The target is a response regulator, or possibly one domain of it, from an unclassified Rhizobium. The site lies mainly along one helix, where hydrophobic and acidic side chains sit close together.

Target sequence: MGLAVQNAQSDLLDVIVTEDEPIVAWELENTLSLLGCRVAGPFPSVHSAIAALSNCAPKIAVLDVNLQDGEVFPLADRLYENEVPLIFHTANTGADLLASRYAGSQVVLKPSRPDQLREAIALAKSRFSV

Starting design, an 80-residue minibinder: NPPKRKISPEPKRDLIDQLERLRSRVQNGEDPEFFTARRLARYARVIRDLLENVELSEEEEERLRELFDFFRRALEEALQ

Modelled complex:
């Protein structure tokens, strides 16, 4: 069943994105779209991203740690509990904290290149069960 | 030519406003090590993408053209 579900038909990969800087948000959305992702967001706040979860089931999350209304952790905790792979795209380091809190998460430091995001998405995809 | 994208007014406004704030920082000589040629080229590229691909009001288009001219000139200065 799993391989048939993953066939070559163009199913976009659902990704939730948080980012409060408009230029970065624009570039992230463009890069992820070119990689075959359907982007929920980018959301500039934790609360707007949490509200959106009632309407989507993302397969991967790309999260800035610091947003307009605080740190992303309430959202990240919820996604992590639902086994959504987390990619932290952030200027702040805190890799030890993020690694201890979210086993298997990735950190991509800003500024990033599109190839760094491509590699992070590919690694996150490799964790999906078939 | 592909049809121009329609973008919600709020994200579009926020993006244009950020670009204007970046222009002011460059004009005021703020953080010169931050405003590298690579970053100035990035801003010019974002503006060109908006001008070519996004549905814009006349006011938005004029603001973006002024921003594009500014960042293009700043980039040329940085590359000499």
């Amino acid at each position: 069943m799993g391989l048939a579900v993953q066939n070559a038909q163009s199913d976009l990969l659902d990704v939730i994105v948080t980012e409060d800087e408009p230029i970065v948000a624009w570039e992230l959305e463009n890069t992820l779209s070119l990689l075959g992702c359907r982007v929920a967001g980018p959301f500039p706040s934790v609360h707007s991203a949490i509200a959106a979860l009632s309407n989507c089931a993302p397969k991967i999350a790309v999260l800035d740690v610091n947003l307009q209304d605080g740190e992303v952790f309430p959202l990240a905790d919820r996604l992590y509990e639902n086994e959504v792979p987390l990619i932290f795209h952030t200027a702040n380091t805190g890799a030890d904290l993020l690694a201890s809190r979210y086993a298997g998460s990735q950190v991509v430091l800003k500024p990033s290149r599109p190839d760094q995001l491509r590699e992070a998405i590919a690694l996150a995809k490799s964790r999906f069960s078939v | 030519n592909p049809p121009k994208r329609k973008i919600s007014p709020e994200p579009k406004r926020d993006l244009i406003d950020q670009l204007e704030r970046l222009r002011s920082r460059v004009q005021n000589g703020e953080d010169p090590e931050f405003f590298t040629a690579r970053r100035l080229a990035r801003y010019a590229r974002v503006i060109r993408d908006l001008l070519e691909n996004v549905e814009l009001s006349e006011e938005e288009e004029e603001r973006l053209r002024e921003l594009f001219d500014f960042f293009r000139r700043a980039l040329e200065e940085a590359l000499q």

At the start, the binder's first helix lies against target P22 and I23, its second helix meets target I23 and E27, and both helices and nearby loops touch target W26. Every structure and binding outcome here is computed, not measured. Each trial alters the current lead, the best design so far.

The first trial makes two binder substitutions, L to M at position 19 and L to Y at position 22. In the first helix, L19 rests on target I23 and L22 just grazes it. Does the pair compromise predicted binding? Yes, it does, and the starting design stays the current lead. The variant has no reliable modelled pose. Longer or bulkier side chains may fit poorly around I23, but neither substitution can be blamed alone.

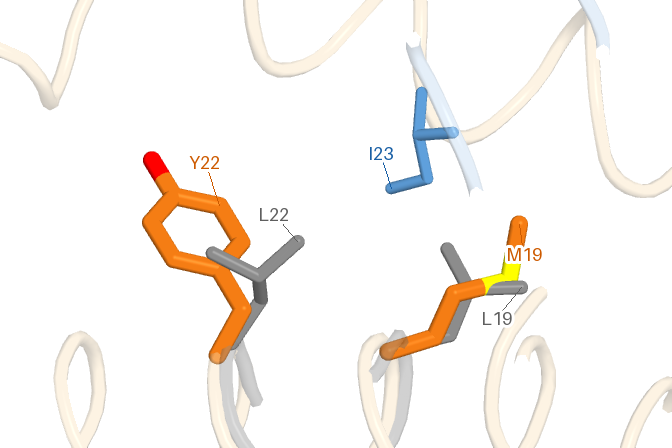
L to M at position 19 and L to Y at position 22 are overlaid on the earlier pose near target I23, with old side chains gray, new ones orange and target residues blue. Each close-up shows one of several predicted models, with close polar atoms joined by dashes; the text follows the consensus of the predictions, so the two can differ.

Binder L15, also in the first helix, touches target P22, I23 and W26. Is L to F at position 15 an upgrade or a downgrade for binding? A large predicted downgrade, so L15 stays. No dependable pose emerges, perhaps because a rigid ring is too big for the space among those target residues.

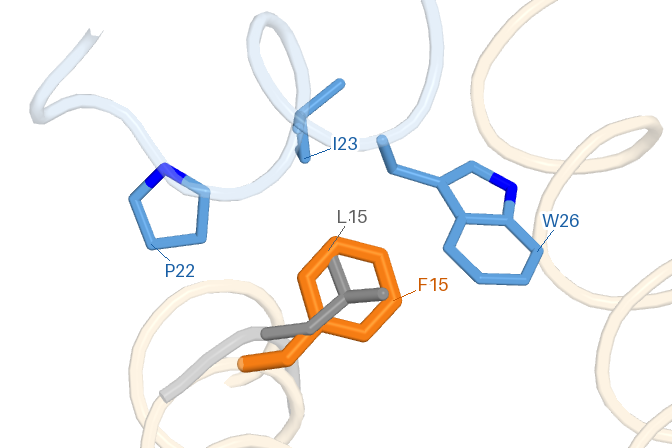
L to F at position 15 is overlaid on the earlier pose beside target P22, I23 and W26.

Next come D to E at position 14 and L to Y at position 15. Binder D14 leans on target P22, while L15 meets P22, I23 and W26. Is the pair positive, negative or null for affinity? Strongly negative, by prediction, and it is dropped. The binder's placement becomes uncertain. Another ring at position 15 suggests crowding again, though E14 may contribute.

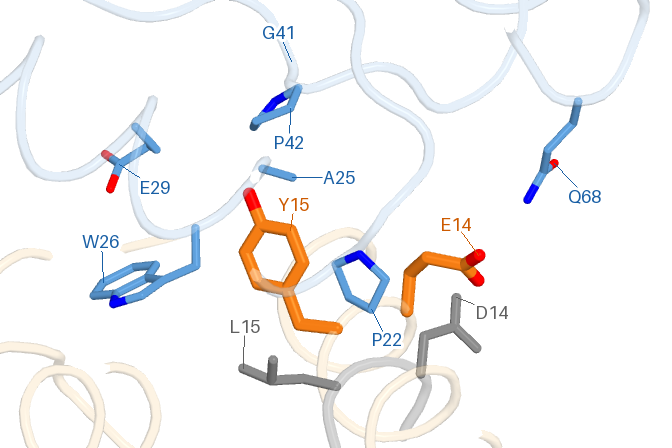
D to E at position 14 and L to Y at position 15 appear with target residues including P22, A25 and W26.

In the binder's second helix, L50 lies against target W26. Would L to F at position 50 make binding weaker or stronger? Much weaker, the prediction says, so L50 is kept. There is no trustworthy pose to inspect. Aromatic rings can stack favorably, but they need room and a suitable angle, which this position may not offer.

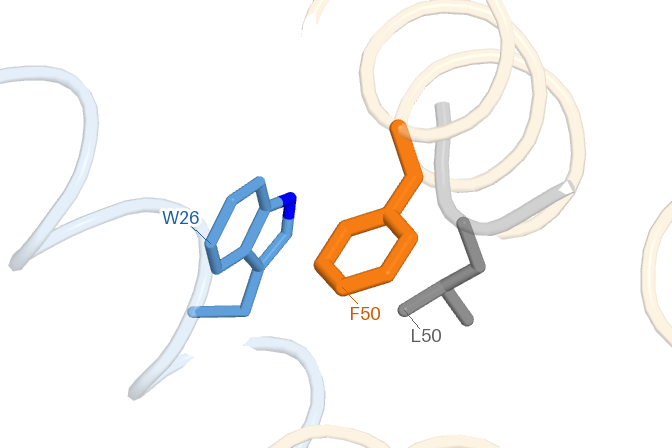
L to F at position 50 is shown beside target W26.

Binder R38, in the second helix, makes no lasting contact with the target. Tighter or looser binding after R to E at position 38? Looser, as computed, and the current lead stands. E38 makes no lasting contact either, so contacts do not explain the result. One possibility is that reversing the charge weakens longer-range attraction to this acidic site.

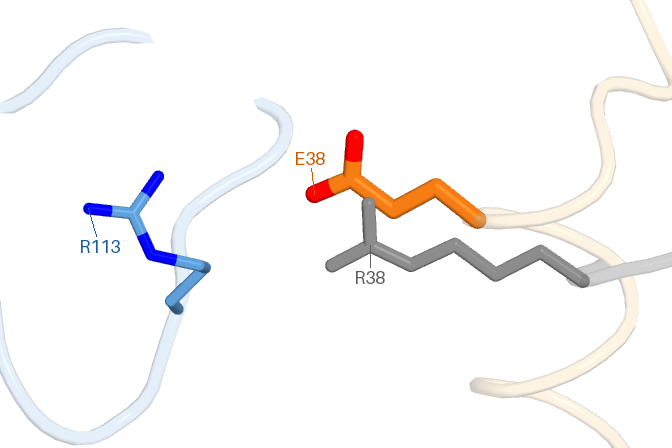
R to E at position 38 is shown with target R113.

The next trial combines P to F at position 11 with D to Q at position 49. Binder P11, in the first helix, has no consistent target contact, and D49, in the second, only brushes target W26 and N30. Gain, loss or wash? A large predicted gain, and both substitutions enter the current lead. F11 settles against target P22, A25, W26 and the loop residue P42, while Q49 lies against W26 and hydrogen-bonds to it. The ring plausibly covers an unused hydrophobic patch, and glutamine reaches farther than aspartate, but this trial cannot divide the credit.

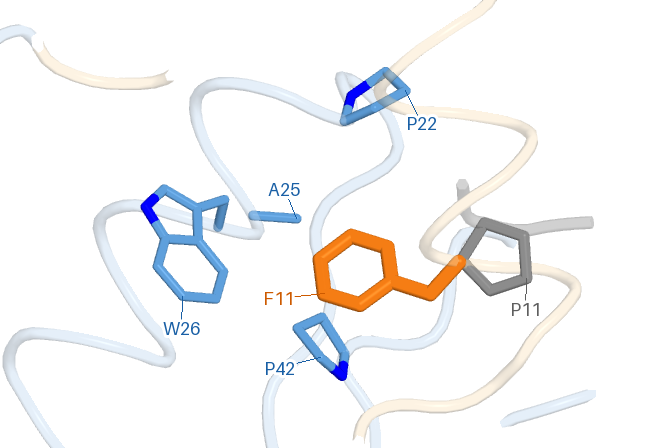
P to F at position 11 is shown with target P22, A25, W26 and P42.

On a binder loop, R5 forms a salt bridge with target E29 and a hydrogen bond with target N30. Does R to K at position 5 compromise binding? No, it roughly matches the current lead in the prediction, and R5 is retained. K5 lies against E29 and keeps the salt bridge but lacks the bond to N30, suggesting that positive charge matters more than that bond.

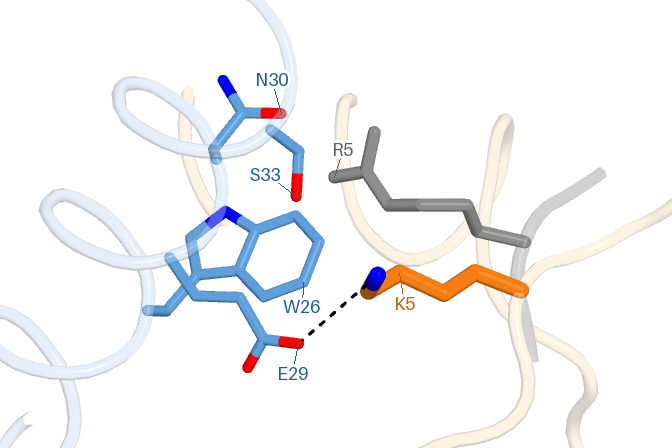
R to K at position 5 appears with target W26, E29, N30 and S33.

Binder Q49 touches target W26 and hydrogen-bonds to it. Is Q to S at position 49 an upgrade or a downgrade? A steep downgrade in modelled binding, so Q49 stays. S49 scarcely reaches target W26 and N30, and a new contact between binder R5 and W26 does not compensate. Serine can form hydrogen bonds, but it is probably too short to make this one.

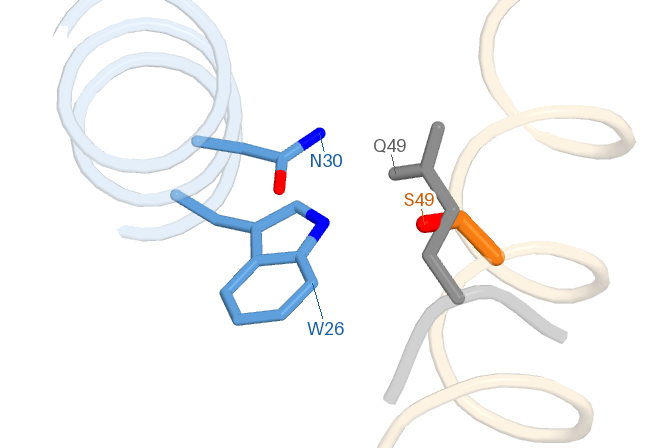
Q to S at position 49 is shown beside target W26 and N30.

Binder F11 covers target P22, A25, W26 and P42. How would you rate F to E at position 11 for affinity: positive, negative or null? The computed effect is strongly negative, and F11 remains. The variant finds no convincing pose. A likely reason is that glutamate gives up the ring's broad surface and brings a charge to a largely nonpolar patch.

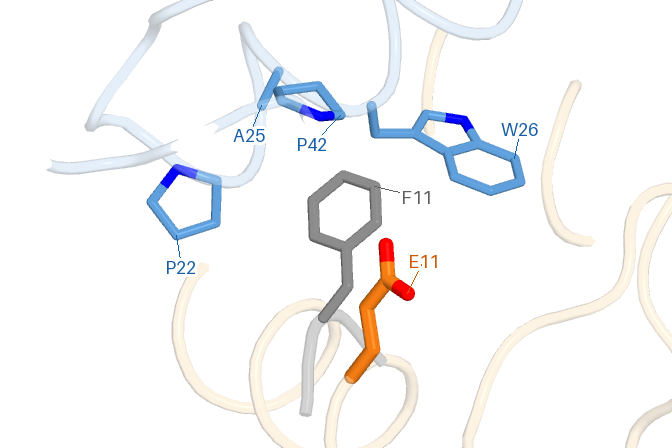
F to E at position 11 appears with target P22, A25, W26 and P42.

In the binder's first helix, Q18 touches target P22 and I23 and hydrogen-bonds to the I23 backbone. Would Q to E at position 18 make binding weaker or stronger? Stronger, by prediction, and E18 joins the current lead. It keeps only the P22 contact. Binder V46 gains target I23, while binder F11 loses P22 and binder Y43 loses I23. These shifts do not readily explain the improvement. The negative charge may suit the start of the target helix, where exposed backbone amides carry partial positive charge.

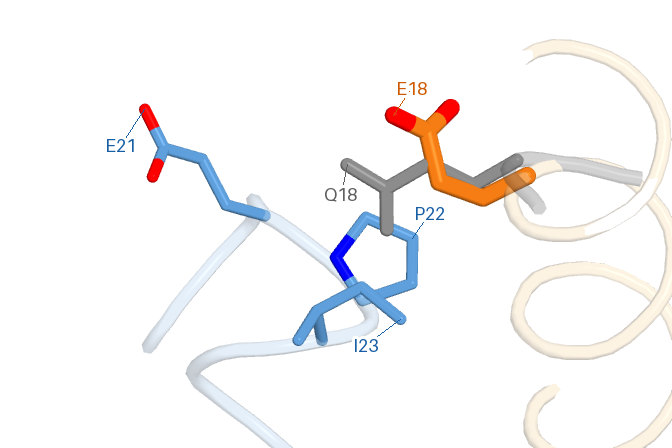
Q to E at position 18 is shown with target E21, P22 and I23.

Binder L15 still meets target P22, I23 and W26. Tighter or looser after L to V at position 15? Binding is predicted to be tighter, so V15 is carried forward. It touches P22 and W26 but not I23, while binder E18 now reaches I23 and binder F11 reaches target E29. A smaller side chain may let its neighbors settle against the target, which fits the poor showing of both variants with a ring here.

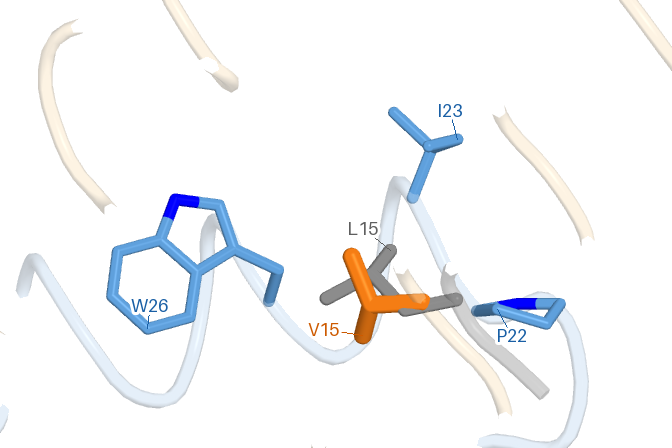
L to V at position 15 appears beside target P22, I23 and W26.

Binder F11 now rests on target A25, W26, E29 and P42. Is F to Q at position 11 a gain, a loss or a wash? A heavy predicted loss, and the current lead is unchanged. Q11 hydrogen-bonds to E29 but gives up the ring's packing. Binder Y43 regains target I23, yet binder R5 loses a hydrogen bond to target S33, V15 loses target W26, and L22 loses I23. The ring seems to help seat the wider interface.

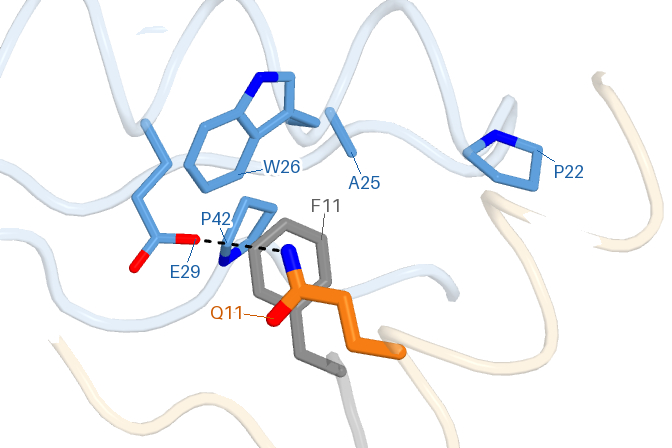
F to Q at position 11 is shown with target P22, A25, W26, E29 and P42.

Binder L50 sits against target W26. Does L to I at position 50 compromise binding? No, expected binding is about the same, and the current lead keeps L50. I50 also touches W26, so a hydrophobic side chain of equal size appears to serve despite its different branching.

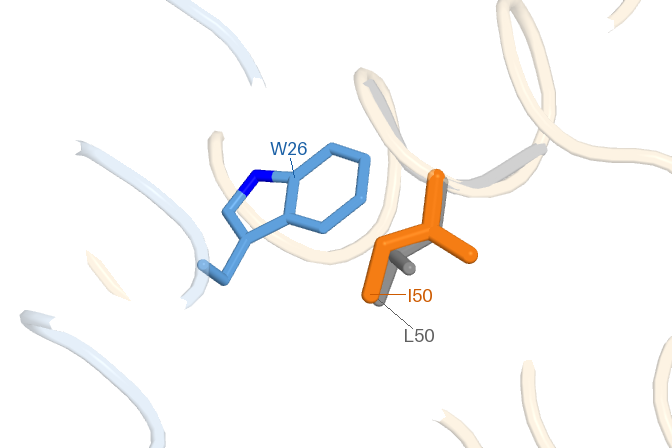
L to I at position 50 appears beside target W26.

Another trial pairs Q to F at position 49 with L to V at position 50. Both binder residues currently touch target W26, and Q49 also hydrogen-bonds to it. Upgrade or downgrade? A major downgrade in predicted binding, and neither substitution is kept. The pose is too uncertain to read. Phenylalanine cannot supply glutamine's hydrogen bond, and valine may fall short of W26, but their effects cannot be separated.

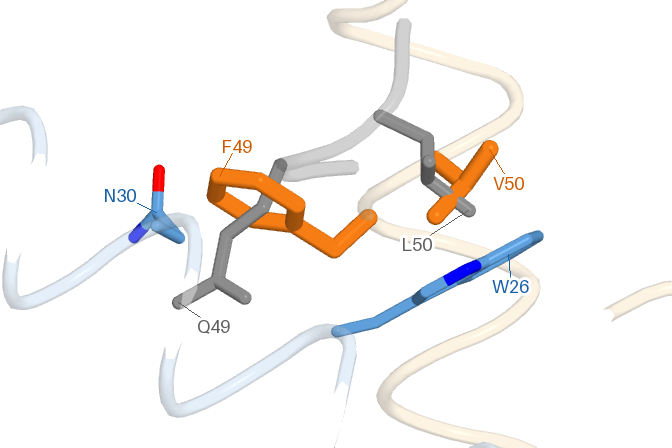
Q to F at position 49 and L to V at position 50 are shown with target W26 and N30.

Binder F11 spans target A25, W26, E29 and P42. Does F to I at position 11 rate as positive, negative or null for affinity? Negative, as modelled, so F11 stays. I11 touches only P42. Binder Q49 loses its hydrogen bond to W26, and target I23 loses binder L22 while gaining binder Y43. The setback is smaller than those with glutamate or glutamine, suggesting that hydrophobicity helps but the ring's breadth matters too.

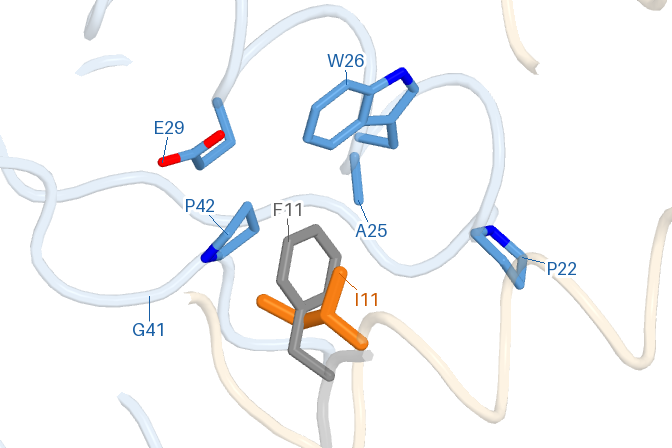
F to I at position 11 appears with target residues including A25, W26, E29 and P42.

Binder E18 lies against target P22 and I23. Would E to K at position 18 make binding weaker or stronger? Far weaker, according to the prediction, and E18 is retained. No reliable pose is found. Lysine may be repelled by nearby target D20 and E21 and by the positive end of the helix. Since glutamate does better than glutamine despite those acidic neighbors, the helix end is the more consistent explanation.

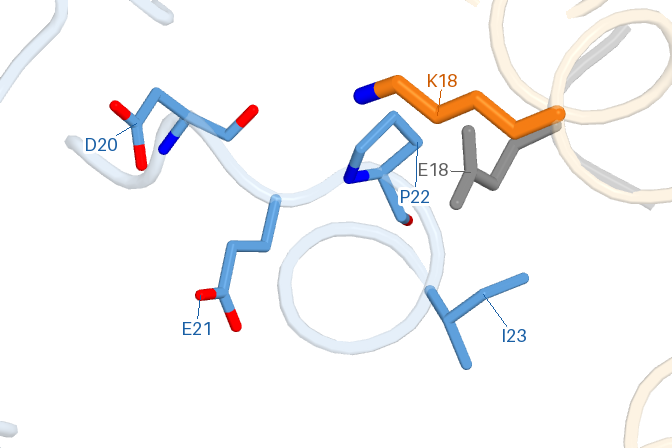
E to K at position 18 is overlaid on the earlier pose near target D20, E21, P22 and I23.

The best design overall carries P to F at position 11, L to V at position 15, Q to E at position 18 and D to Q at position 49. It is predicted to bind far better than the starting design, and its interface is modelled with confidence.

Final sequence: NPPKRKISPEFKRDVIDELERLRSRVQNGEDPEFFTARRLARYARVIRQLLENVELSEEEEERLRELFDFFRRALEEALQ

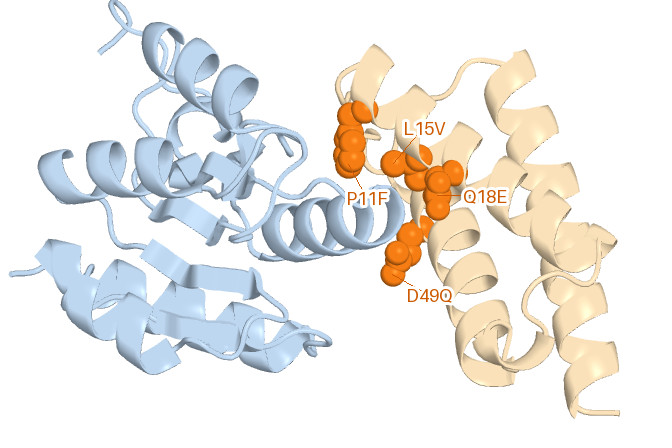
The whole final complex shows the target in pale blue and the binder in pale orange, with side chains that differ from the start as orange spheres.

The predictions favor a binder that surrounds target W26, here with I7, F11, V15, V46, Q49, L50 and V54. They favor a broad aromatic ring at position 11 reaching toward target A25 and P42, a small hydrophobic side chain at 15, a polar one long enough to hydrogen-bond to W26 at 49, and leucine or isoleucine at 50. Beside this core, binder L19, L22 and V46 cover target I23, and glutamate is preferred at 18, near the start of the target helix. Positive charges complete the interface, with binder R42 pairing with target E27 and either arginine or lysine at 5 pairing with target E29.

The same predictions argue against polar or smaller side chains in place of F11, rings at 15 or 50, serine at 49, lysine at 18 and glutamate at 38, and against enlarging 19 and 22 together.